# Side-chain swaps in an antibody Fv against a DUF1822 family protein

Our target is a DUF1822 family protein from Cyanophyceae: MILVVAFTPENDKEMNMLVEVRPTSGQIYLPPNLQLMALDEEGAVLMEAQTRSSNNFIQLQFSGFPGECFTVKVALGNISVSENFVI

We start from this Fv, numbered sequentially along each chain: VH: EVQLQQSGTVLARPGTSVKMSCKASGYTFTAYEMHWVKQRPGQGLEWIGSIQPGKGRTNYKQKFKGKAKLTAVTSASTAYMEVNSLTNEDSAVYYCTRPSDQGDLGYWGQGTLVTVSA VL: DIQMTQTTSSLSASLGDRVTIGCRASQDISSELNWYQQKPDGAVRLLIYYANYLESGVPSRFSGSGSGTHFSLTISNLEQEDIGTYFCHQHLFNRITFGSGTKLEIK

In silico complex, binder last:
Amino acid sequence: MILVVAFTPENDKEMNMLVEVRPTSGQIYLPPNLQLMALDEEGAVLMEAQTRSSNNFIQLQFSGFPGECFTVKVALGNISVSENFVI
Amino acid sequence: EVQLQQSGTVLARPGTSVKMSCKASGYTFTAYEMHWVKQRPGQGLEWIGSIQPGKGRTNYKQKFKGKAKLTAVTSASTAYMEVNSLTNEDSAVYYCTRPSDQGDLGYWGQGTLVTVSA
Amino acid sequence: DIQMTQTTSSLSASLGDRVTIGCRASQDISSELNWYQQKPDGAVRLLIYYANYLESGVPSRFSGSGSGTHFSLTISNLEQEDIGTYFCHQHLFNRITFGSGTKLEIK
């Protein structure tokens, strides 16, 4: 699976984030029950997306202020990977 | 099953405010943004703004800042939009809509008709 | 803001026809374009996402194509239930804009 994280300015004070999970080359669909989450500094879920039976990709878009932190978590069953970001 | 149930038709006078609701079911309310869209009669769709229900963070299209106010009550799984200082230009159908897991607006409420007349 | 242009405001066709509806973006949006159907009663549903992926439950006679700035929606074998207004939509980096719509009528 491929994780894409992109940042763009929304205005003078805010940034837009796009977070996306795609299958690797040669696969059409992500596995079912894959969770993609954006978490705040306290670990609370800000947003999530979840695959069903035939998702080609899943994606989150949200905004925040420079200097804020968030965590991207990708989970499938009991296995998860997390990556921390500063806006 | 994701469902967005919107409040009923509003007949309002110019200069007043209207607050409409969007009750969500079938998903974790705080895990998805709620978006609002305006459609005047015979016109296209116009995005108003969005709210992250858990934190209450809002994002507005510039022309709607100060005009629309988005709130959410998480215990009731309900998003609200208030439109103030009503004029004839505010007569429209207003939709709430939630992103799909691919980021597009995949789930739509049935719309709330607001008619502003003197 | 990214402007979405649908130059054809209305279109009349016969049952069984193949129709194509165009949409143009004012700047490159890659494939981040969606198509919606609005029924005459106002109900809105997603048809196509990411330019050419068919939403679950949408008939296969609907298809999308294009990337960058030029996109199209094609309806093959037009049916009576396809009456409505079709909107393109983009949401790249929370810059959400809709096309003006193309009304489809069956003659």

Nothing here is measured; every structure and outcome is a computed prediction.

## Heavy-chain N59Y

We set the heavy-chain N59Y variant against the starting design, our incumbent, and predicted binding is indistinguishable. Asn59, in CDR-H2, has no lasting contact, whereas tyrosine rests against target Ser63 and hydrogen-bonds to its backbone. Added contact need not mean added benefit, and Asn59 stays.

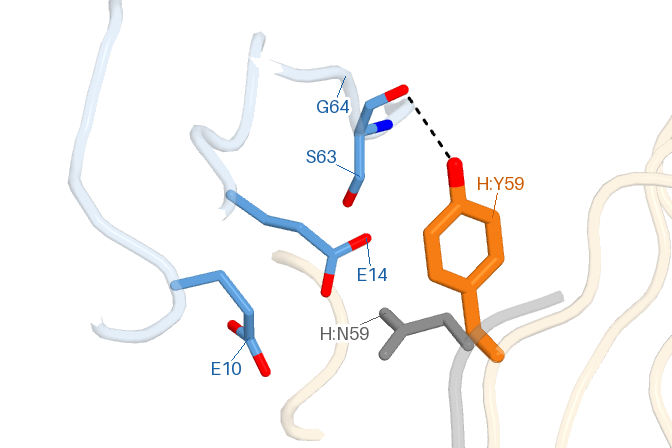
Heavy-chain N59Y near target Glu10 and Ser63, with the old side chain gray, the new one orange and target residues blue. In every panel, a dashed line is a polar contact in that particular model; the text goes by what most predictions agree on, which may be fewer bonds.

## Heavy-chain Y32N and light-chain Y49P

Computed against the incumbent, heavy-chain Y32N with light-chain Y49P comes out flat for binding. In CDR-H1, Tyr32 lies against target Glu48, which asparagine only grazes. Proline gives up framework Tyr49's hydrogen bond to target Asn56 and its contact with Phe57. Heavy-chain Ala31 meanwhile reaches target Val45. Neither tyrosine seems essential, but neither swap is kept.

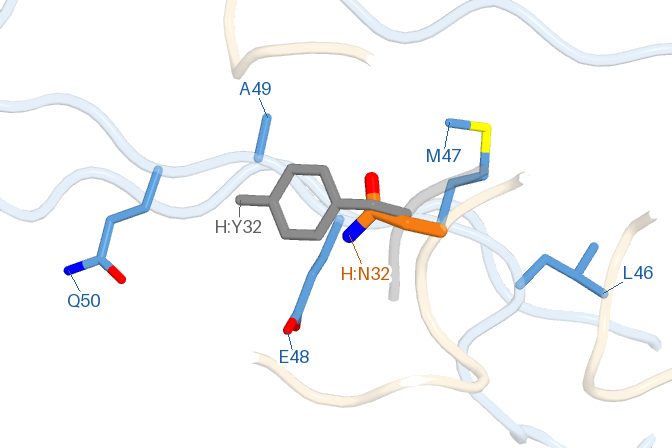
Heavy-chain Y32N beside target residues Leu46 through Gln50.

## Heavy-chain R57S

Introducing heavy-chain R57S is predicted to lower binding. This CDR-H2 arginine forms a salt bridge with target Glu68, leans on Phe65 and hydrogen-bonds to the Ser63 backbone. Serine, short and uncharged, holds none of these, which probably explains the drop. We keep arginine.

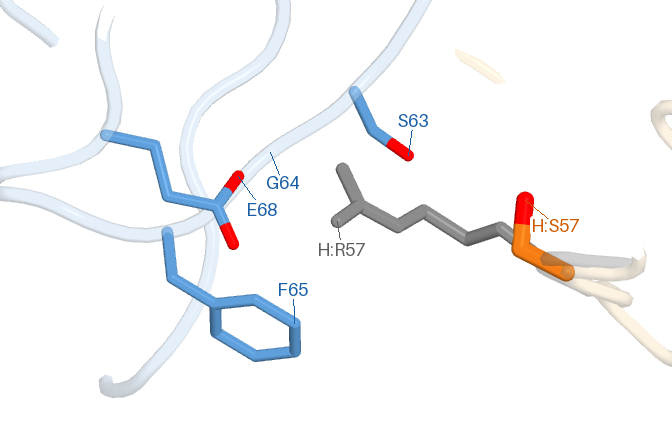
Heavy-chain R57S with target Ser63, Phe65 and Glu68.

## Heavy-chain E33Q and G103N

Set against the incumbent, the variant with heavy-chain E33Q and G103N is far inferior in predicted binding. Beforehand, Glu33 in CDR-H1 sits against target Met47, and Gly103 in CDR-H3 brushes target Gln59. Afterwards the antibody cannot be placed reliably, so we have no new contacts to read. Losing glycine's flexibility might distort the loop, but either swap could be responsible. Both are dropped.

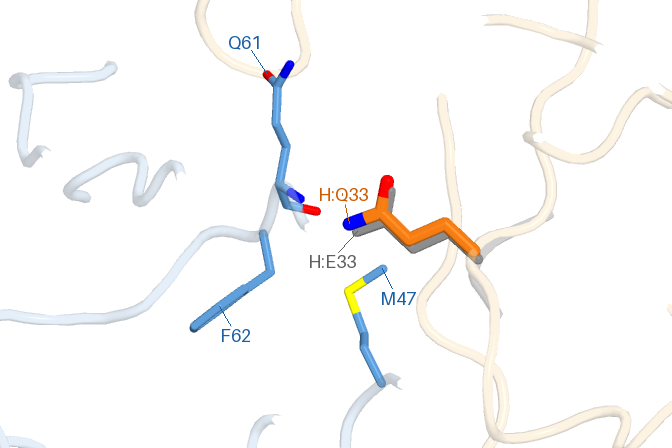
Heavy-chain E33Q, overlaid on the earlier design's pose, near target Met47, Gln61 and Phe62.

## Light-chain Y53L

For light-chain Y53L, the computed outcome is flat. Leucine covers target Asn56 and Phe57 just as the CDR-L2 tyrosine does, suggesting that a nonpolar surface serves here without a ring. The incumbent stands.

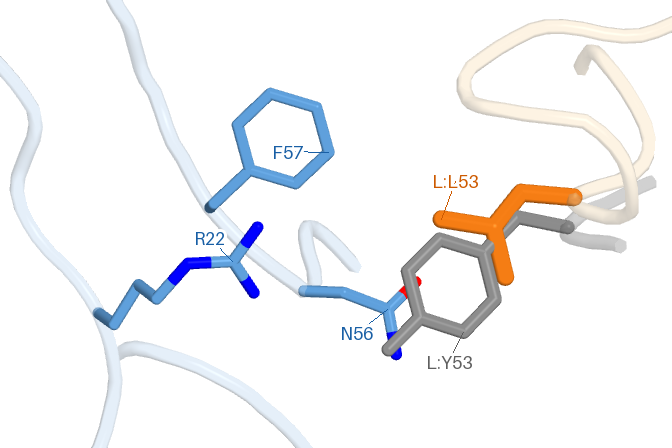
Light-chain Y53L with target Arg22, Asn56 and Phe57.

## Heavy-chain T30A and light-chain Y49F

Introducing heavy-chain T30A and light-chain Y49F is expected to leave binding intact. Either residue at CDR-H1 position 30 merely skims target Val45 and Leu46. Phe49 still meets target Phe57 but, lacking a hydroxyl, loses the hydrogen bond to Asn56. Elsewhere, light-chain Arg95 gains a hydrogen bond to target Glu10's backbone, while light-chain His91 loses one to target Gln61. Neither swap goes forward.

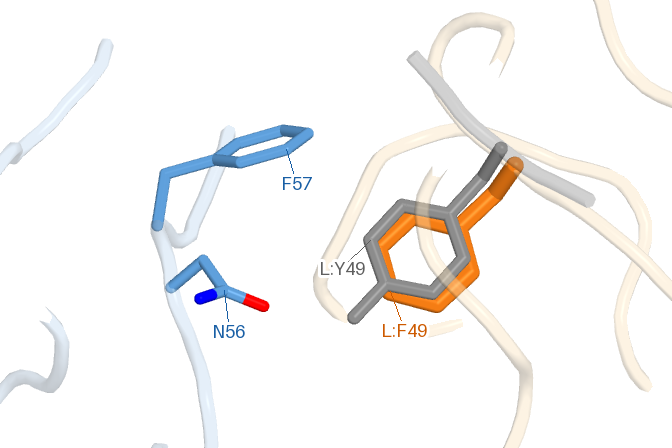
Light-chain Y49F beside target Asn56 and Phe57.

## Light-chain E32Y and L92G

The variant with light-chain E32Y and L92G proves superior to the incumbent in predicted binding. Glu32 in CDR-L1 hydrogen-bonds to target Gln59, but puts its negative charge close to target Glu20. Tyrosine instead lies across Leu18 and Glu20 and hydrogen-bonds to the latter. Position 92 in CDR-L3 remains marginal, and heavy-chain Asn59 gains a hydrogen bond to target Glu10.

Trading repulsion for packing is a plausible explanation, though we cannot separate the swaps. Both enter the new incumbent.

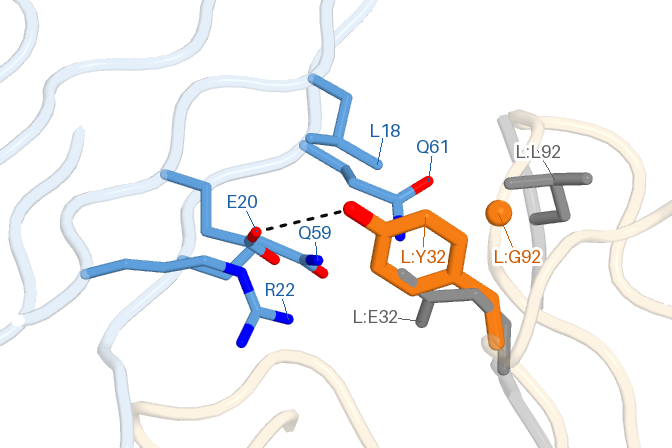
Light-chain E32Y and L92G with target Leu18, Glu20, Gln59 and Gln61.

## Light-chain Y32D and Y49L

Computed against this incumbent, light-chain Y32D with Y49L is strongly negative for binding. Neither new residue holds the target, so their predecessors' contacts with Leu18, Glu20, Asn56 and Phe57 disappear. Light-chain Tyr50 also releases target Arg22, and light-chain His91 loses its backbone hydrogen bond to target Gln61. New heavy-chain hydrogen bonds to the target backbone evidently do not compensate.

Because position 49 tolerates change in earlier variants, suspicion falls on putting an acid back near Glu20. We discard both swaps.

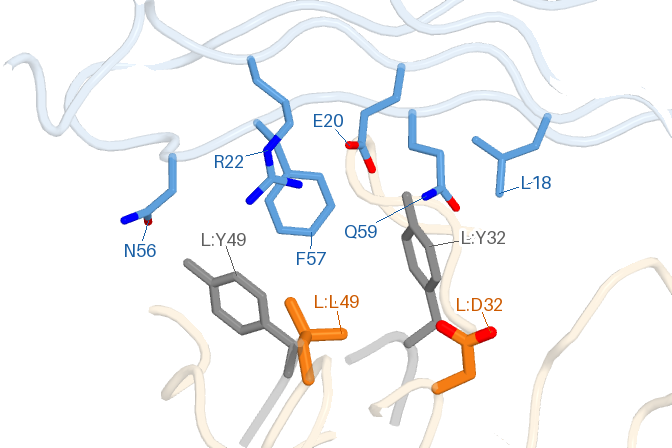
Light-chain Y32D and Y49L with target Leu18, Glu20, Asn56 and Phe57.

## Light-chain Y32M and H91Y

Introducing light-chain Y32M and H91Y lowers modelled binding. Methionine preserves the contact with target Leu18 but not those with Glu20. In CDR-L3, His91 hydrogen-bonds to target Gln61 through backbone and side chain, whereas tyrosine only grazes Gln59 and Gln61. Either polar loss could matter, and the incumbent remains.

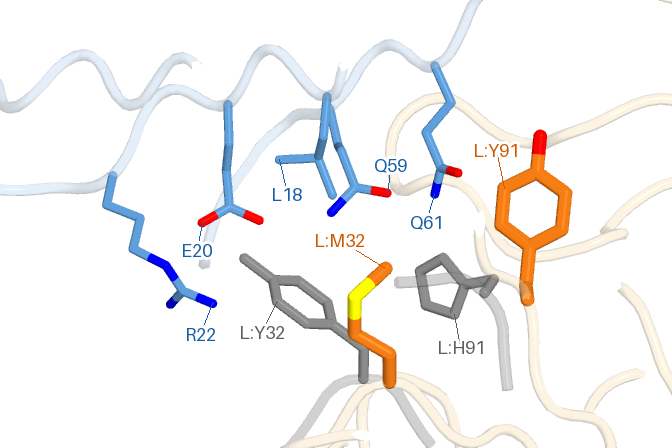
Light-chain Y32M and H91Y near target Leu18, Glu20, Gln59 and Gln61.

## Light-chain G92A and R95G

The computed result for light-chain G92A with R95G is flat. Alanine, like glycine, hardly reaches the target. Removing Arg95 from CDR-L3 sacrifices packing and a salt bridge with target Glu10, while light-chain His91 trades a hydrogen bond to target Gln61 for packing. That salt bridge appears dispensable, but the swaps are not adopted.

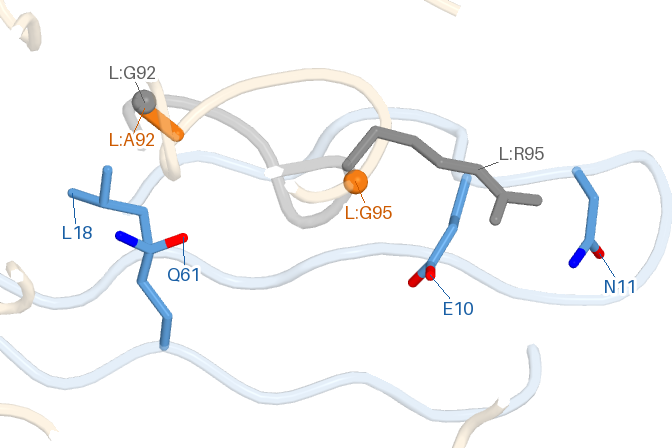
Light-chain G92A and R95G with target Glu10, Leu18 and Gln61.

## Heavy-chain Y32H

We compare the heavy-chain Y32H variant with the incumbent and find its predicted binding superior. Both rings rest on target Glu48, so the local contact does not explain the gain. Hydrogen bonds do appear elsewhere, from heavy-chain Gln52 to target Leu46's backbone and from heavy-chain Gln102 to target Asn55. Perhaps the smaller ring lets neighbouring loops settle. His32 is carried forward.

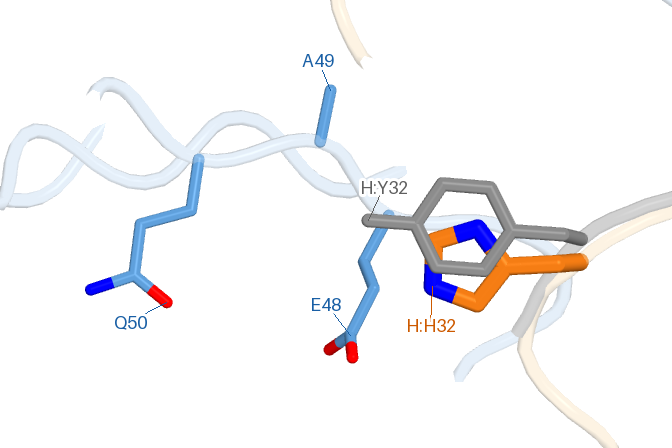
Heavy-chain Y32H beside target Glu48, Ala49 and Gln50.

## Heavy-chain A31L and light-chain N94G

Introducing heavy-chain A31L and light-chain N94G is predicted to raise binding. In CDR-H1, leucine retains alanine's packing and backbone-to-backbone hydrogen bond with target Glu48, and extends to nonpolar Val45. In CDR-L3, glycine gives up Asn94's contact with target Asn16 and its backbone hydrogen bond to Gln61. Heavy-chain Lys55 also stops packing against target Asp40.

The added hydrophobic contact may outweigh these losses, or glycine may relax its loop. Both swaps join the incumbent.

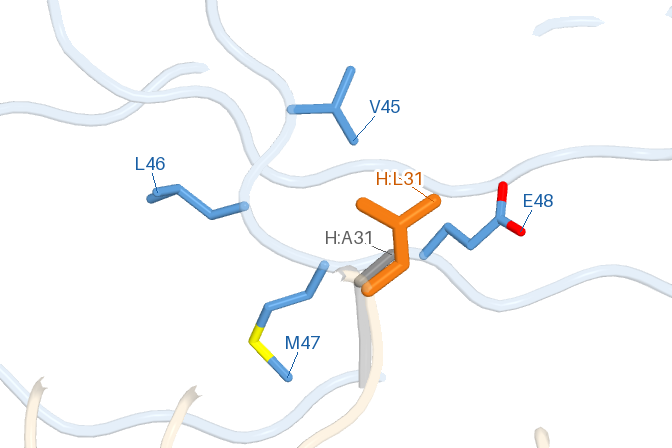
Heavy-chain A31L along target residues Val45 through Glu48.

## Heavy-chain R57K

The heavy-chain R57K variant is indistinguishable from the incumbent in predicted binding. Lysine abandons arginine's contacts with target Ser63, Phe65 and Glu68, but forms a salt bridge with Glu14. Recalling serine's result, we can infer that a long, positive side chain matters more than its particular partner. Arg57 stays.

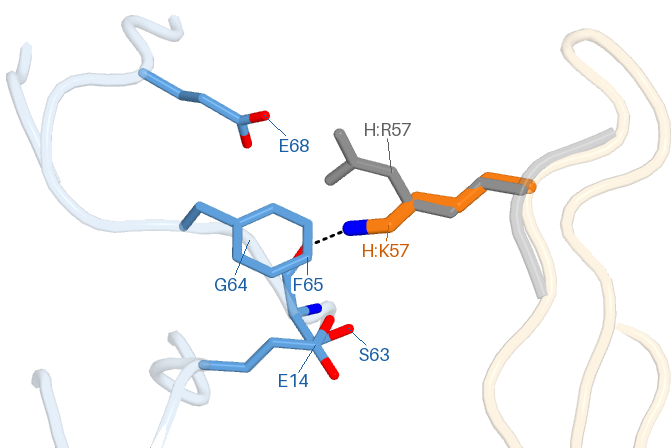
Heavy-chain R57K with target Glu14, Ser63, Phe65 and Glu68.

## Heavy-chain N59Q and light-chain Y50I

Computed against the incumbent, heavy-chain N59Q with light-chain Y50I is negative for binding. Glutamine loses Asn59's hydrogen bond to target Glu10. In CDR-L2, isoleucine still touches target Phe57 but lacks Tyr50's packing and hydrogen bond with Arg22. Light-chain Tyr53 also slips off Phe57, and light-chain Asp1 approaches the like-charged Glu10.

New hydrogen bonds from light-chain Tyr32 to Arg22 and light-chain Arg95 to Glu10 seem insufficient. Either swap could carry the cost, and neither is kept.

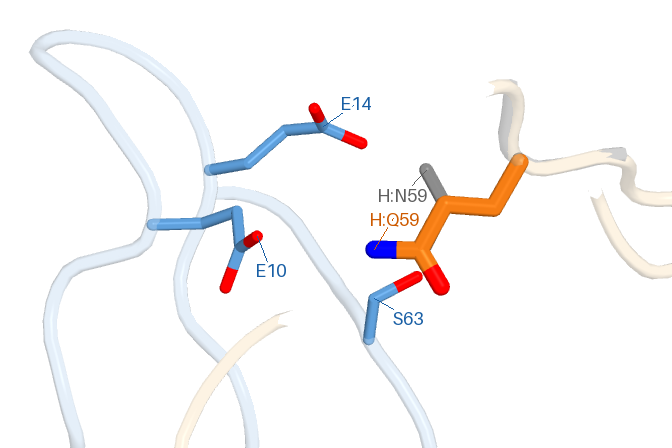
Heavy-chain N59Q near target Glu10, Glu14 and Ser63.

## Light-chain Y50T and Y53F

Introducing light-chain Y50T and Y53F is expected to lower binding. Phe53 preserves the contacts with target Asn56 and Phe57. Thr50 reaches Phe57 too, but loses target Arg22. Since position 53 also tolerates leucine, the loss of Tyr50 is the likelier cause. The incumbent stands.

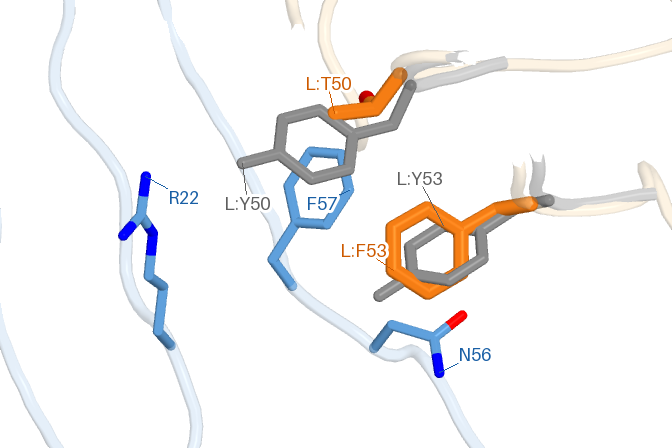
Light-chain Y50T and Y53F with target Arg22, Asn56 and Phe57.

## What this target asks of a binder

The best design overall carries heavy-chain A31L and Y32H with light-chain E32Y, L92G and N94G: VH: EVQLQQSGTVLARPGTSVKMSCKASGYTFTLHEMHWVKQRPGQGLEWIGSIQPGKGRTNYKQKFKGKAKLTAVTSASTAYMEVNSLTNEDSAVYYCTRPSDQGDLGYWGQGTLVTVSA VL: DIQMTQTTSSLSASLGDRVTIGCRASQDISSYLNWYQQKPDGAVRLLIYYANYLESGVPSRFSGSGSGTHFSLTISNLEQEDIGTYFCHQHGFGRITFGSGTKLEIK

Its predicted binding is far better than the starting design's, and its interface is modelled with confidence.

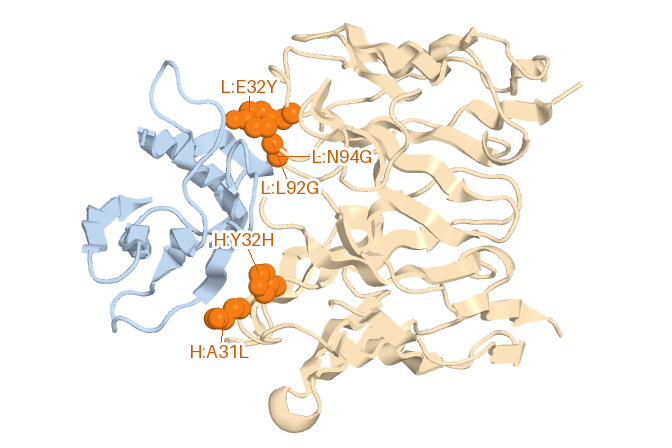
The whole final complex, target pale blue and binder pale orange, with side chains that differ from the start as orange spheres.

On the light chain, the predictions favor tyrosines that both pack and hydrogen-bond: Tyr32 against target Leu18 and Glu20, and Tyr50 against target Arg22 and Phe57. His91 holds target Gln61, while light-chain positions 49, 53 and 95 look more forgiving.

On the heavy chain, they favor histidine at 32, a long positive residue at 57 and, tested only alongside light-chain Gly94, leucine at 31 against target Val45. Heavy-chain Lys55 and Asp101 form salt bridges with target Asp40 and Arg52, respectively, and heavy-chain Gln102 meets target Phe57, though no variant tests them.

The predictions argue against an acid near target Glu20, a short neutral residue at heavy-chain 57, smaller replacements for light-chain Tyr50, and combining heavy-chain E33Q with G103N.